The target was the ELM2 domain of mouse transcriptional-regulating factor 1. Its binding site comprised a short strand, the adjoining loops and several helical stretches bearing both hydrophobic and acidic side chains.

Target sequence: PRINIGLRFQAEIPELQDVSALAQDTHRATLVWKPWPELENQALQQQVENLLNLCCSSALPGGGTNSEFALHSLFEAKGDVMATLEMLLLRK

The starting design was a 73-residue minibinder that met the target with a helix and several strands: HLSPREQFARFAFRNGYTLYVPIDPDGNRVLIAIREDDDPDDDDNVILRIHVLIIRPDGTVSLRYFQRVIPRQ

A model of the two together, with the target as the first chain:
């Protein structure tokens, strides 16, 4: 399913008309998250979903808006879900 | 109850997208989710599927989808 978050467009898009060139120019963008093949495994996907839900559902300030940070942390931890969870929960 | 930024990150994860953040593009906060798919009609090409989330300084949000067929690398 697609994201549907209130599309308003046309006047802004000309500045982004060559998005594929932008994406291919990695020095202009920071890689935050990249999936790996093991993520096709449903059990691993559920573990990551649980990690993200904890980040969003906790009473922590900013927790509901930190999924990209949690994903980036998981990416830098090379997929170690438990190490990532410990870091995110203890880093207060 | 998730913000548009949070929803975008979850979508990228669930659907196998790579996430990029462009460096300071015109004062907006921009997230880009990209995925390469095989082109079922031509083995020499891939389909690049691109979602772009733009959060402007005033807090307004735009979401765009682009699709391009490019040569396989």
């Amino acid at each position: 399913p697609r994201i549907n978050i209130g599309l308003r467009f046309q006047a802004e898009i000309p500045e982004l008309q060559d998005v594929s060139a932008l994406a291919q120019d990695t020095h202009r963008a920071t890689l935050v998250w990249k999936p790996w093949p093991e993520l096709e495994n449903q059990a691993l996907q559920q573990q990551v979903e649980n990690l993200l839900n904890l980040c969003c559902s906790s009473a922590l300030p900013g927790g509901g808006t930190n999924s990209e940070f949690a994903l980036h942390s998981l990416f830098e931890a090379k997929g170690d879900v438990m190490a990532t969870l410990e870091m995110l929960l203890l880093r207060k | 109850h998730l913000s548009p930024r949070e929803q975008f990150a979850r979508f990228a994860f669930r659907n196998g997208y790579t996430l990029y953040v462009p460096i300071d593009p015109d004062g907006n906060r921009v997230l880009i989710a990209i995925r390469e798919d095989d082109d079922p009609d031509d083995d020499d090409n891939v389909i690049l599927r691109i979602h772009v989330l733009i959060i402007r300084p005033d807090g307004t949000v735009s979401l765009r989808y682009f699709q391009r067929v490019i040569p396989r690398q």

Nothing was measured at the bench; all structures and effects on binding were computed. Each round made substitutions in the incumbent, the best binder so far, and only those that improved on it were kept.

## Round 1: Position 13

Phe13Trp was predicted to weaken binding greatly. On the binder's helix, Phe13 had nestled among target Trp33, Leu39, Gln45, Val48, Glu49 and Leu71. The variant could not be placed reliably, suggesting that the larger indole ring did not fit this pocket.

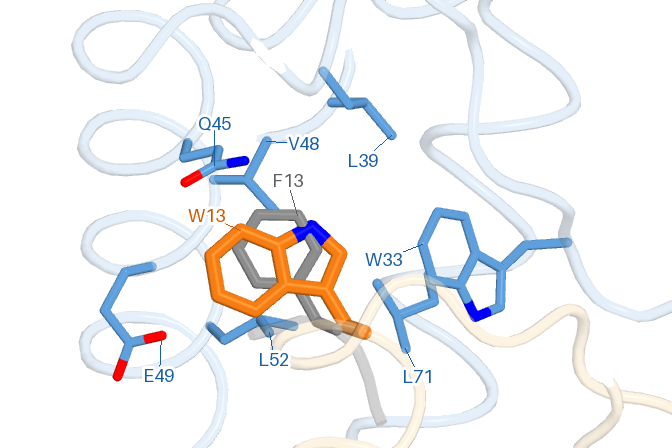
Phe13Trp, with the old side chain gray, the new one orange, and target residues including Trp33, Val48 and Leu71 blue. Here and below, any dashes link polar atoms that lie close in one sampled model; the text goes by what most predictions agree on, which may be fewer bonds.

## Round 2: Positions 22 and 64

Pro22Leu + Arg64Lys rendered the binder neither more nor less potent in the prediction. On the first strand, leucine kept proline's contact with target Leu22 and added Ala29. On the fourth, lysine exchanged arginine's packing against target Phe9 and Ile13 for a salt bridge to Glu12, with no evident net benefit.

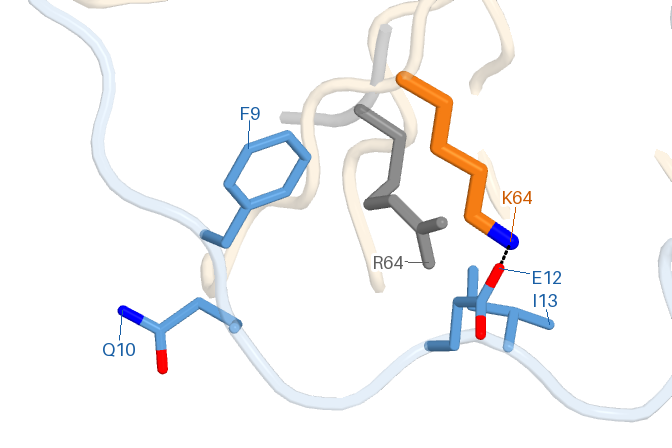
Arg64Lys beside target Phe9, Glu12 and Ile13.

## Round 3: Positions 23 and 54

With Ile23Val + Ile54Met built in, the target was expected to find the binder a looser partner. Binder Ile23 had packed against target Arg28 and paired with its backbone, whereas Ile54, on the third strand, had no lasting target contact. The new complex was too uncertain to implicate either substitution.

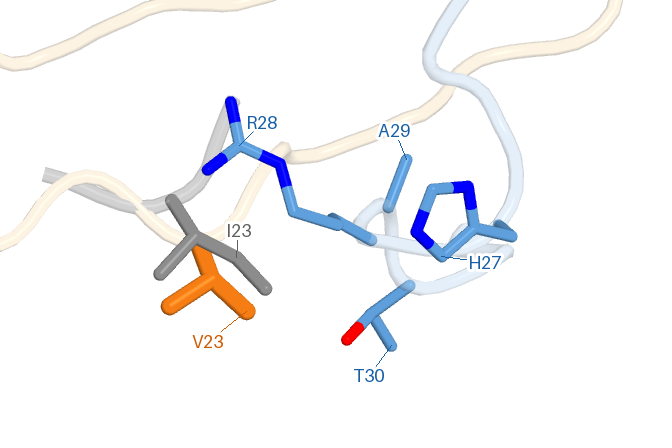
Ile23Val beside target His27 through Thr30.

## Round 4: Position 21

With Val21Asn, predicted affinity fell sharply. Val21, on the binder's first strand, had shared a backbone hydrogen bond with target Thr30 and rested against Val32. No dependable arrangement emerged for asparagine, which is polar and a poor strand former, and may have unsettled this pairing.

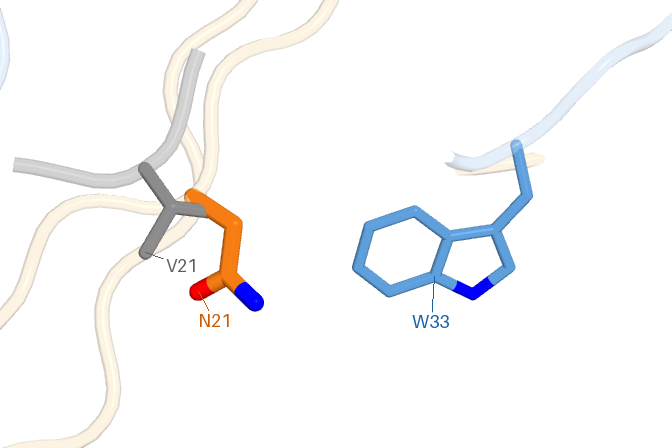
Val21Asn near target Trp33, with the old binder overlaid on the new pose.

## Round 5: Positions 17 and 64

Tyr17Trp + Arg64Ile left modelled binding essentially unchanged. In a binder loop, either ring at position 17 merely grazed target Trp33 and Pro35. Isoleucine at 64 retained arginine's contact with target Ile13 but gave up Phe9.

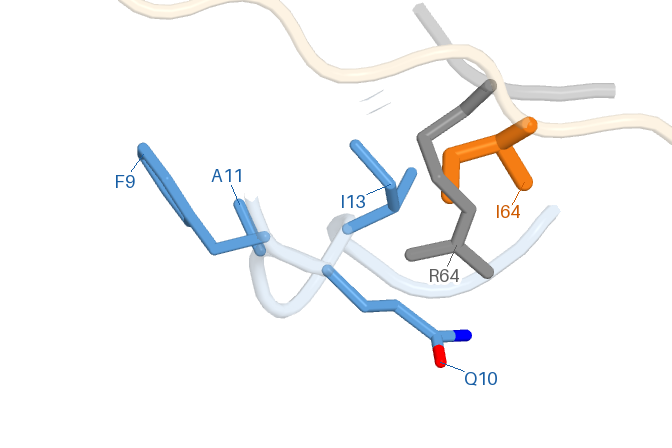
Arg64Ile beside target Phe9 and Ile13.

## Round 6: Positions 14 and 68

Arg14Lys + Arg68Leu rendered the binder far less potent in the computation, with no trustworthy placement. Helical Arg14 had formed a salt bridge with target Glu49, and fourth-strand Arg68 had lain against target Ser20. Lysine keeps the charge but lacks arginine's reach, which may have mattered, though neither substitution was tried alone.

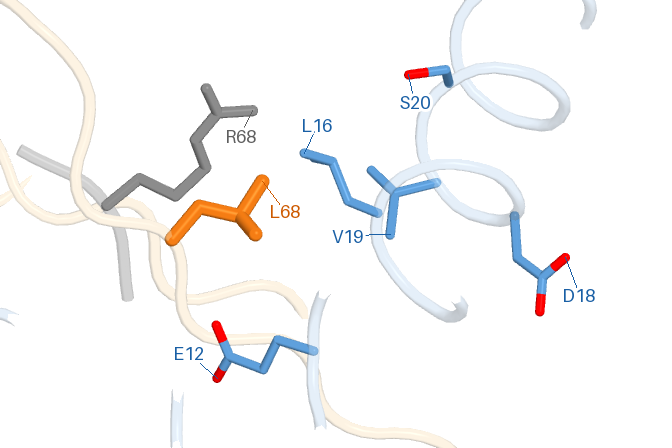
Arg68Leu beside target Asp18, Val19 and Ser20.

## Round 7: Positions 3 and 10

Given Ser3Asn + Arg10Asn, the target was predicted to find the binder a much looser partner. Loop residue Ser3 had only brushed target Thr65, but helical Arg10 had bridged to target Glu49 and hydrogen-bonded to Asn53, Ser67 and the Leu52 backbone. Losing that network seemed the likelier cause, although the variant's own contacts remained uncertain.

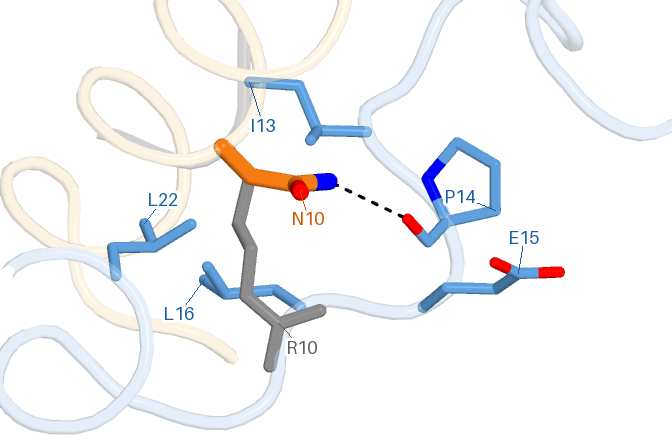
Arg10Asn near target Pro14, Glu15 and Leu22, with the old binder overlaid on the new pose.

## Round 8: Positions 6 and 22

With Glu6Asp + Pro22Lys, computed affinity increased. On the helix, the shorter aspartate kept hydrogen bonds to target Ser67 while releasing Cys56 and Asn66. Lysine traded proline's contact with target Leu22 for packing against Ala29 and a salt bridge to Asp25.

Leucine had also reached Ala29 in round 2, so charge plausibly helped. However, the binder also shifted, its Arg10 losing the bridge to target Glu49, and credit could not be divided. The pair became the new incumbent.

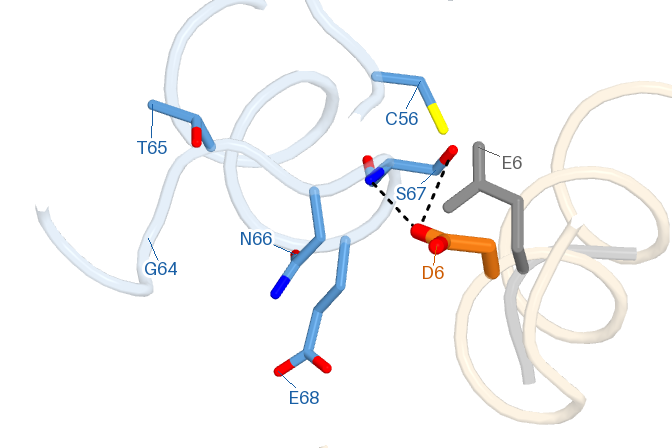
Glu6Asp beside target Cys56, Asn66 and Ser67.

## Round 9: Position 65

Tyr65Phe left predicted binding about the same. This fourth-strand tyrosine had skimmed target Glu12, and phenylalanine added only faint contacts with Ile13 and Pro14. The hydroxyl appeared dispensable.

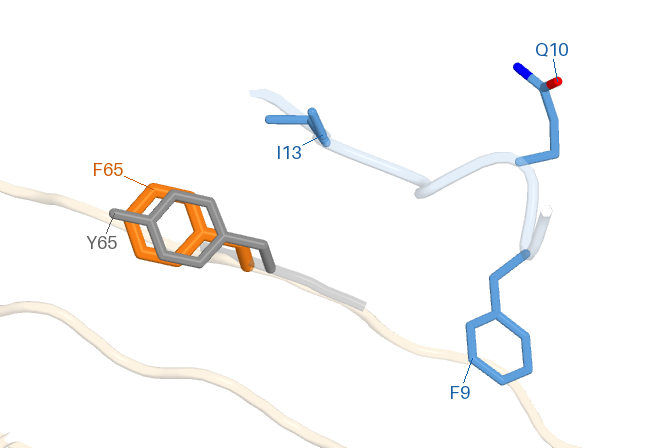
Tyr65Phe beside target Phe9, Gln10 and Ile13.

## Round 10: Positions 18 and 50

Thr18Asn + Ile50His rendered the binder more potent, as modelled. On the first strand, asparagine preserved threonine's packing against target Lys34 and added Leu31. On the third, histidine lost isoleucine's contact with target Leu22 and found no steady replacement. The binder moved, bringing its Phe66 against target Val19, so the benefit may have lain in overall fit. Both substitutions were carried forward.

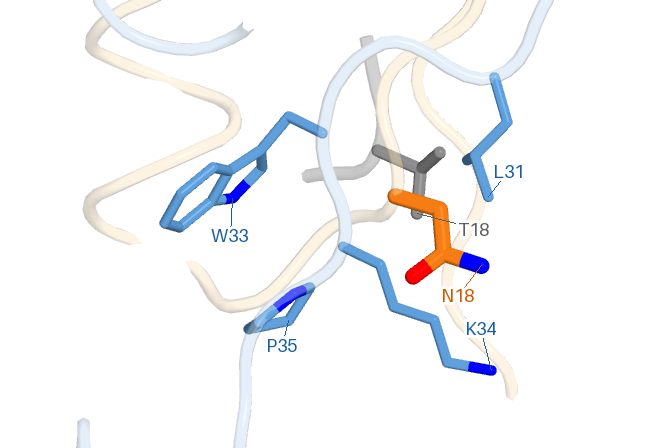
Thr18Asn beside target Leu31 and Lys34.

## Round 11: Positions 10 and 64

With Arg10Gln + Arg64Asn introduced, the target was expected to find the binder much the same partner. Glutamine retained packing against target Leu52 and the hydrogen bond to Ser67, but not arginine's other bonds. Binder position 64 went from grazing target Leu22 to resting against it and Pro14. Glutamine, longer than asparagine, perhaps preserved enough at position 10, or the second substitution compensated.

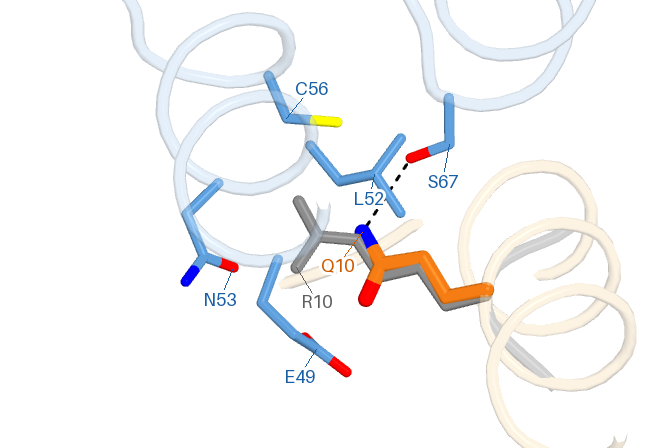
Arg10Gln beside target Leu52, Asn53 and Ser67.

## Round 12: Positions 20 and 66

Under Tyr20Leu + Phe66Met, predicted affinity roughly stayed put. On the first strand, leucine kept tyrosine's contacts with target Ala29, Thr30 and Leu31 and added Thr26. On the fourth, methionine surrendered packing against target Val19 and Leu22. The binder shifted and its Lys22 lost the bridge to target Asp25, so gains and losses may have cancelled.

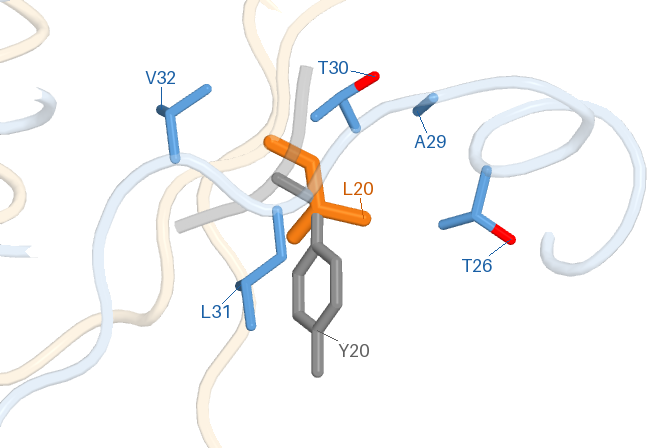
Tyr20Leu beside target Thr26, Ala29 and Leu31.

## Round 13: Position 21 again

Val21Ala left computed binding about level. Alanine lost valine's packing against target Val32 and Glu68 but maintained the backbone hydrogen bond to Thr30. Set beside round 4, this suggested that strand pairing mattered more than side-chain bulk.

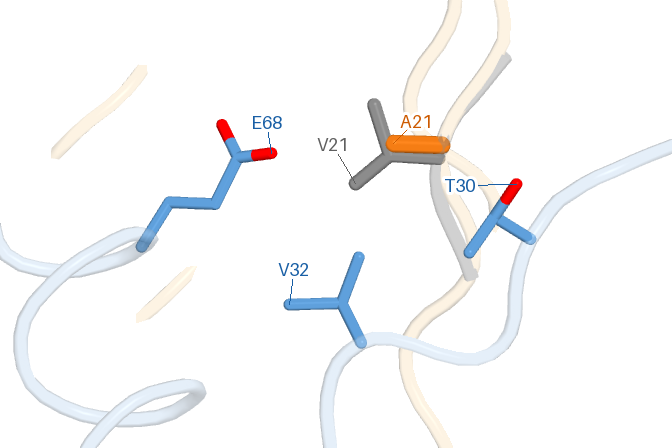
Val21Ala beside target Thr30, Val32 and Glu68.

## Round 14: Position 31

Leu31Arg was predicted to strengthen binding. From the binder's second strand, leucine had scarcely reached target Glu68, whereas the longer, positively charged arginine formed a salt bridge with it. As the binder resettled, its Arg5 exchanged a bridge to that glutamate for packing, and its Asp6 bonded to the glutamate's backbone. Better accommodation of this acid probably explained the gain, and the variant became the incumbent.

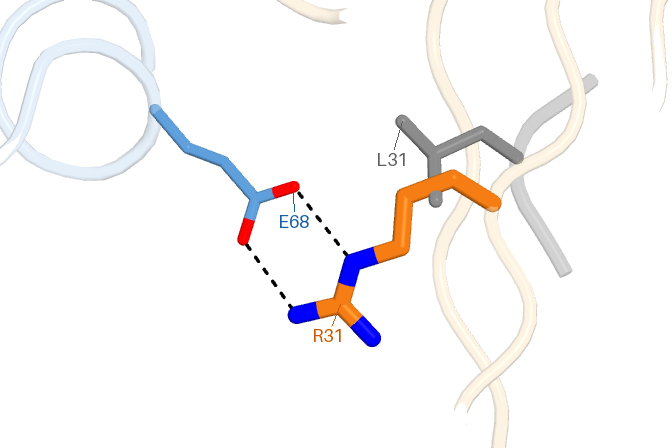
Leu31Arg beside target Glu68.

## Round 15: Positions 17 and 68

With Tyr17Phe + Arg68Met in place, the binder was modelled as an essentially unchanged partner, despite a shift in position. Phenylalanine, like tyrosine, only brushed target Trp33 and Pro35, while methionine loosened arginine's contact with target Ala23. This tolerance at binder position 68 pointed tentatively to Arg14Lys as the trouble in round 6.

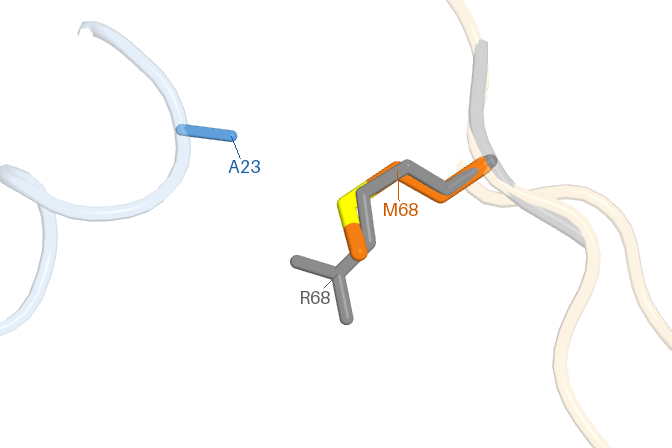
Arg68Met near target Ala23, with the old binder overlaid on the new pose.

## What the predictions favored

The best design carried Glu6Asp + Thr18Asn + Pro22Lys + Leu31Arg + Ile50His and was predicted to bind far better than the start, through a confidently modelled interface.

Final sequence: HLSPRDQFARFAFRNGYNLYVKIDPDGNRVRIAIREDDDPDDDDNVILRHHVLIIRPDGTVSLRYFQRVIPRQ

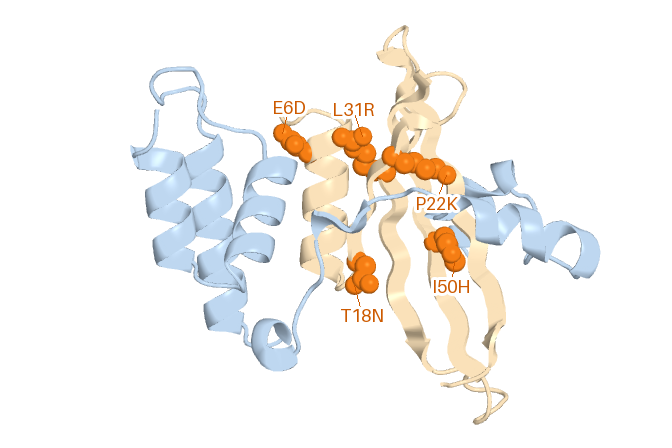
The final complex, with the target pale blue, the binder pale orange and side chains differing from the start as orange spheres.

The predictions favored an interface carried by the binder's helix and first strand. The helix placed Phe13 in a largely hydrophobic pocket and Asp6 against target Ser67. The strand paired with the target's backbone through Leu19 and Val21, with a small nonpolar side chain sufficing at 21, tyrosine or leucine packing at 20, and Asn18 lying alongside.

Around this core, they favored long basic side chains facing target acids: Arg10 and Arg14 at Glu49, Lys22 at Asp25 (ultimately through its backbone) and, best supported because it was tried alone, Arg31 at Glu68. Binder positions 17, 64 and 65 appeared permissive. The predictions argued against tryptophan at 13 and asparagine at 21 and, less certainly because they came in pairs, against asparagine at 10, lysine at 14 and Ile23Val + Ile54Met.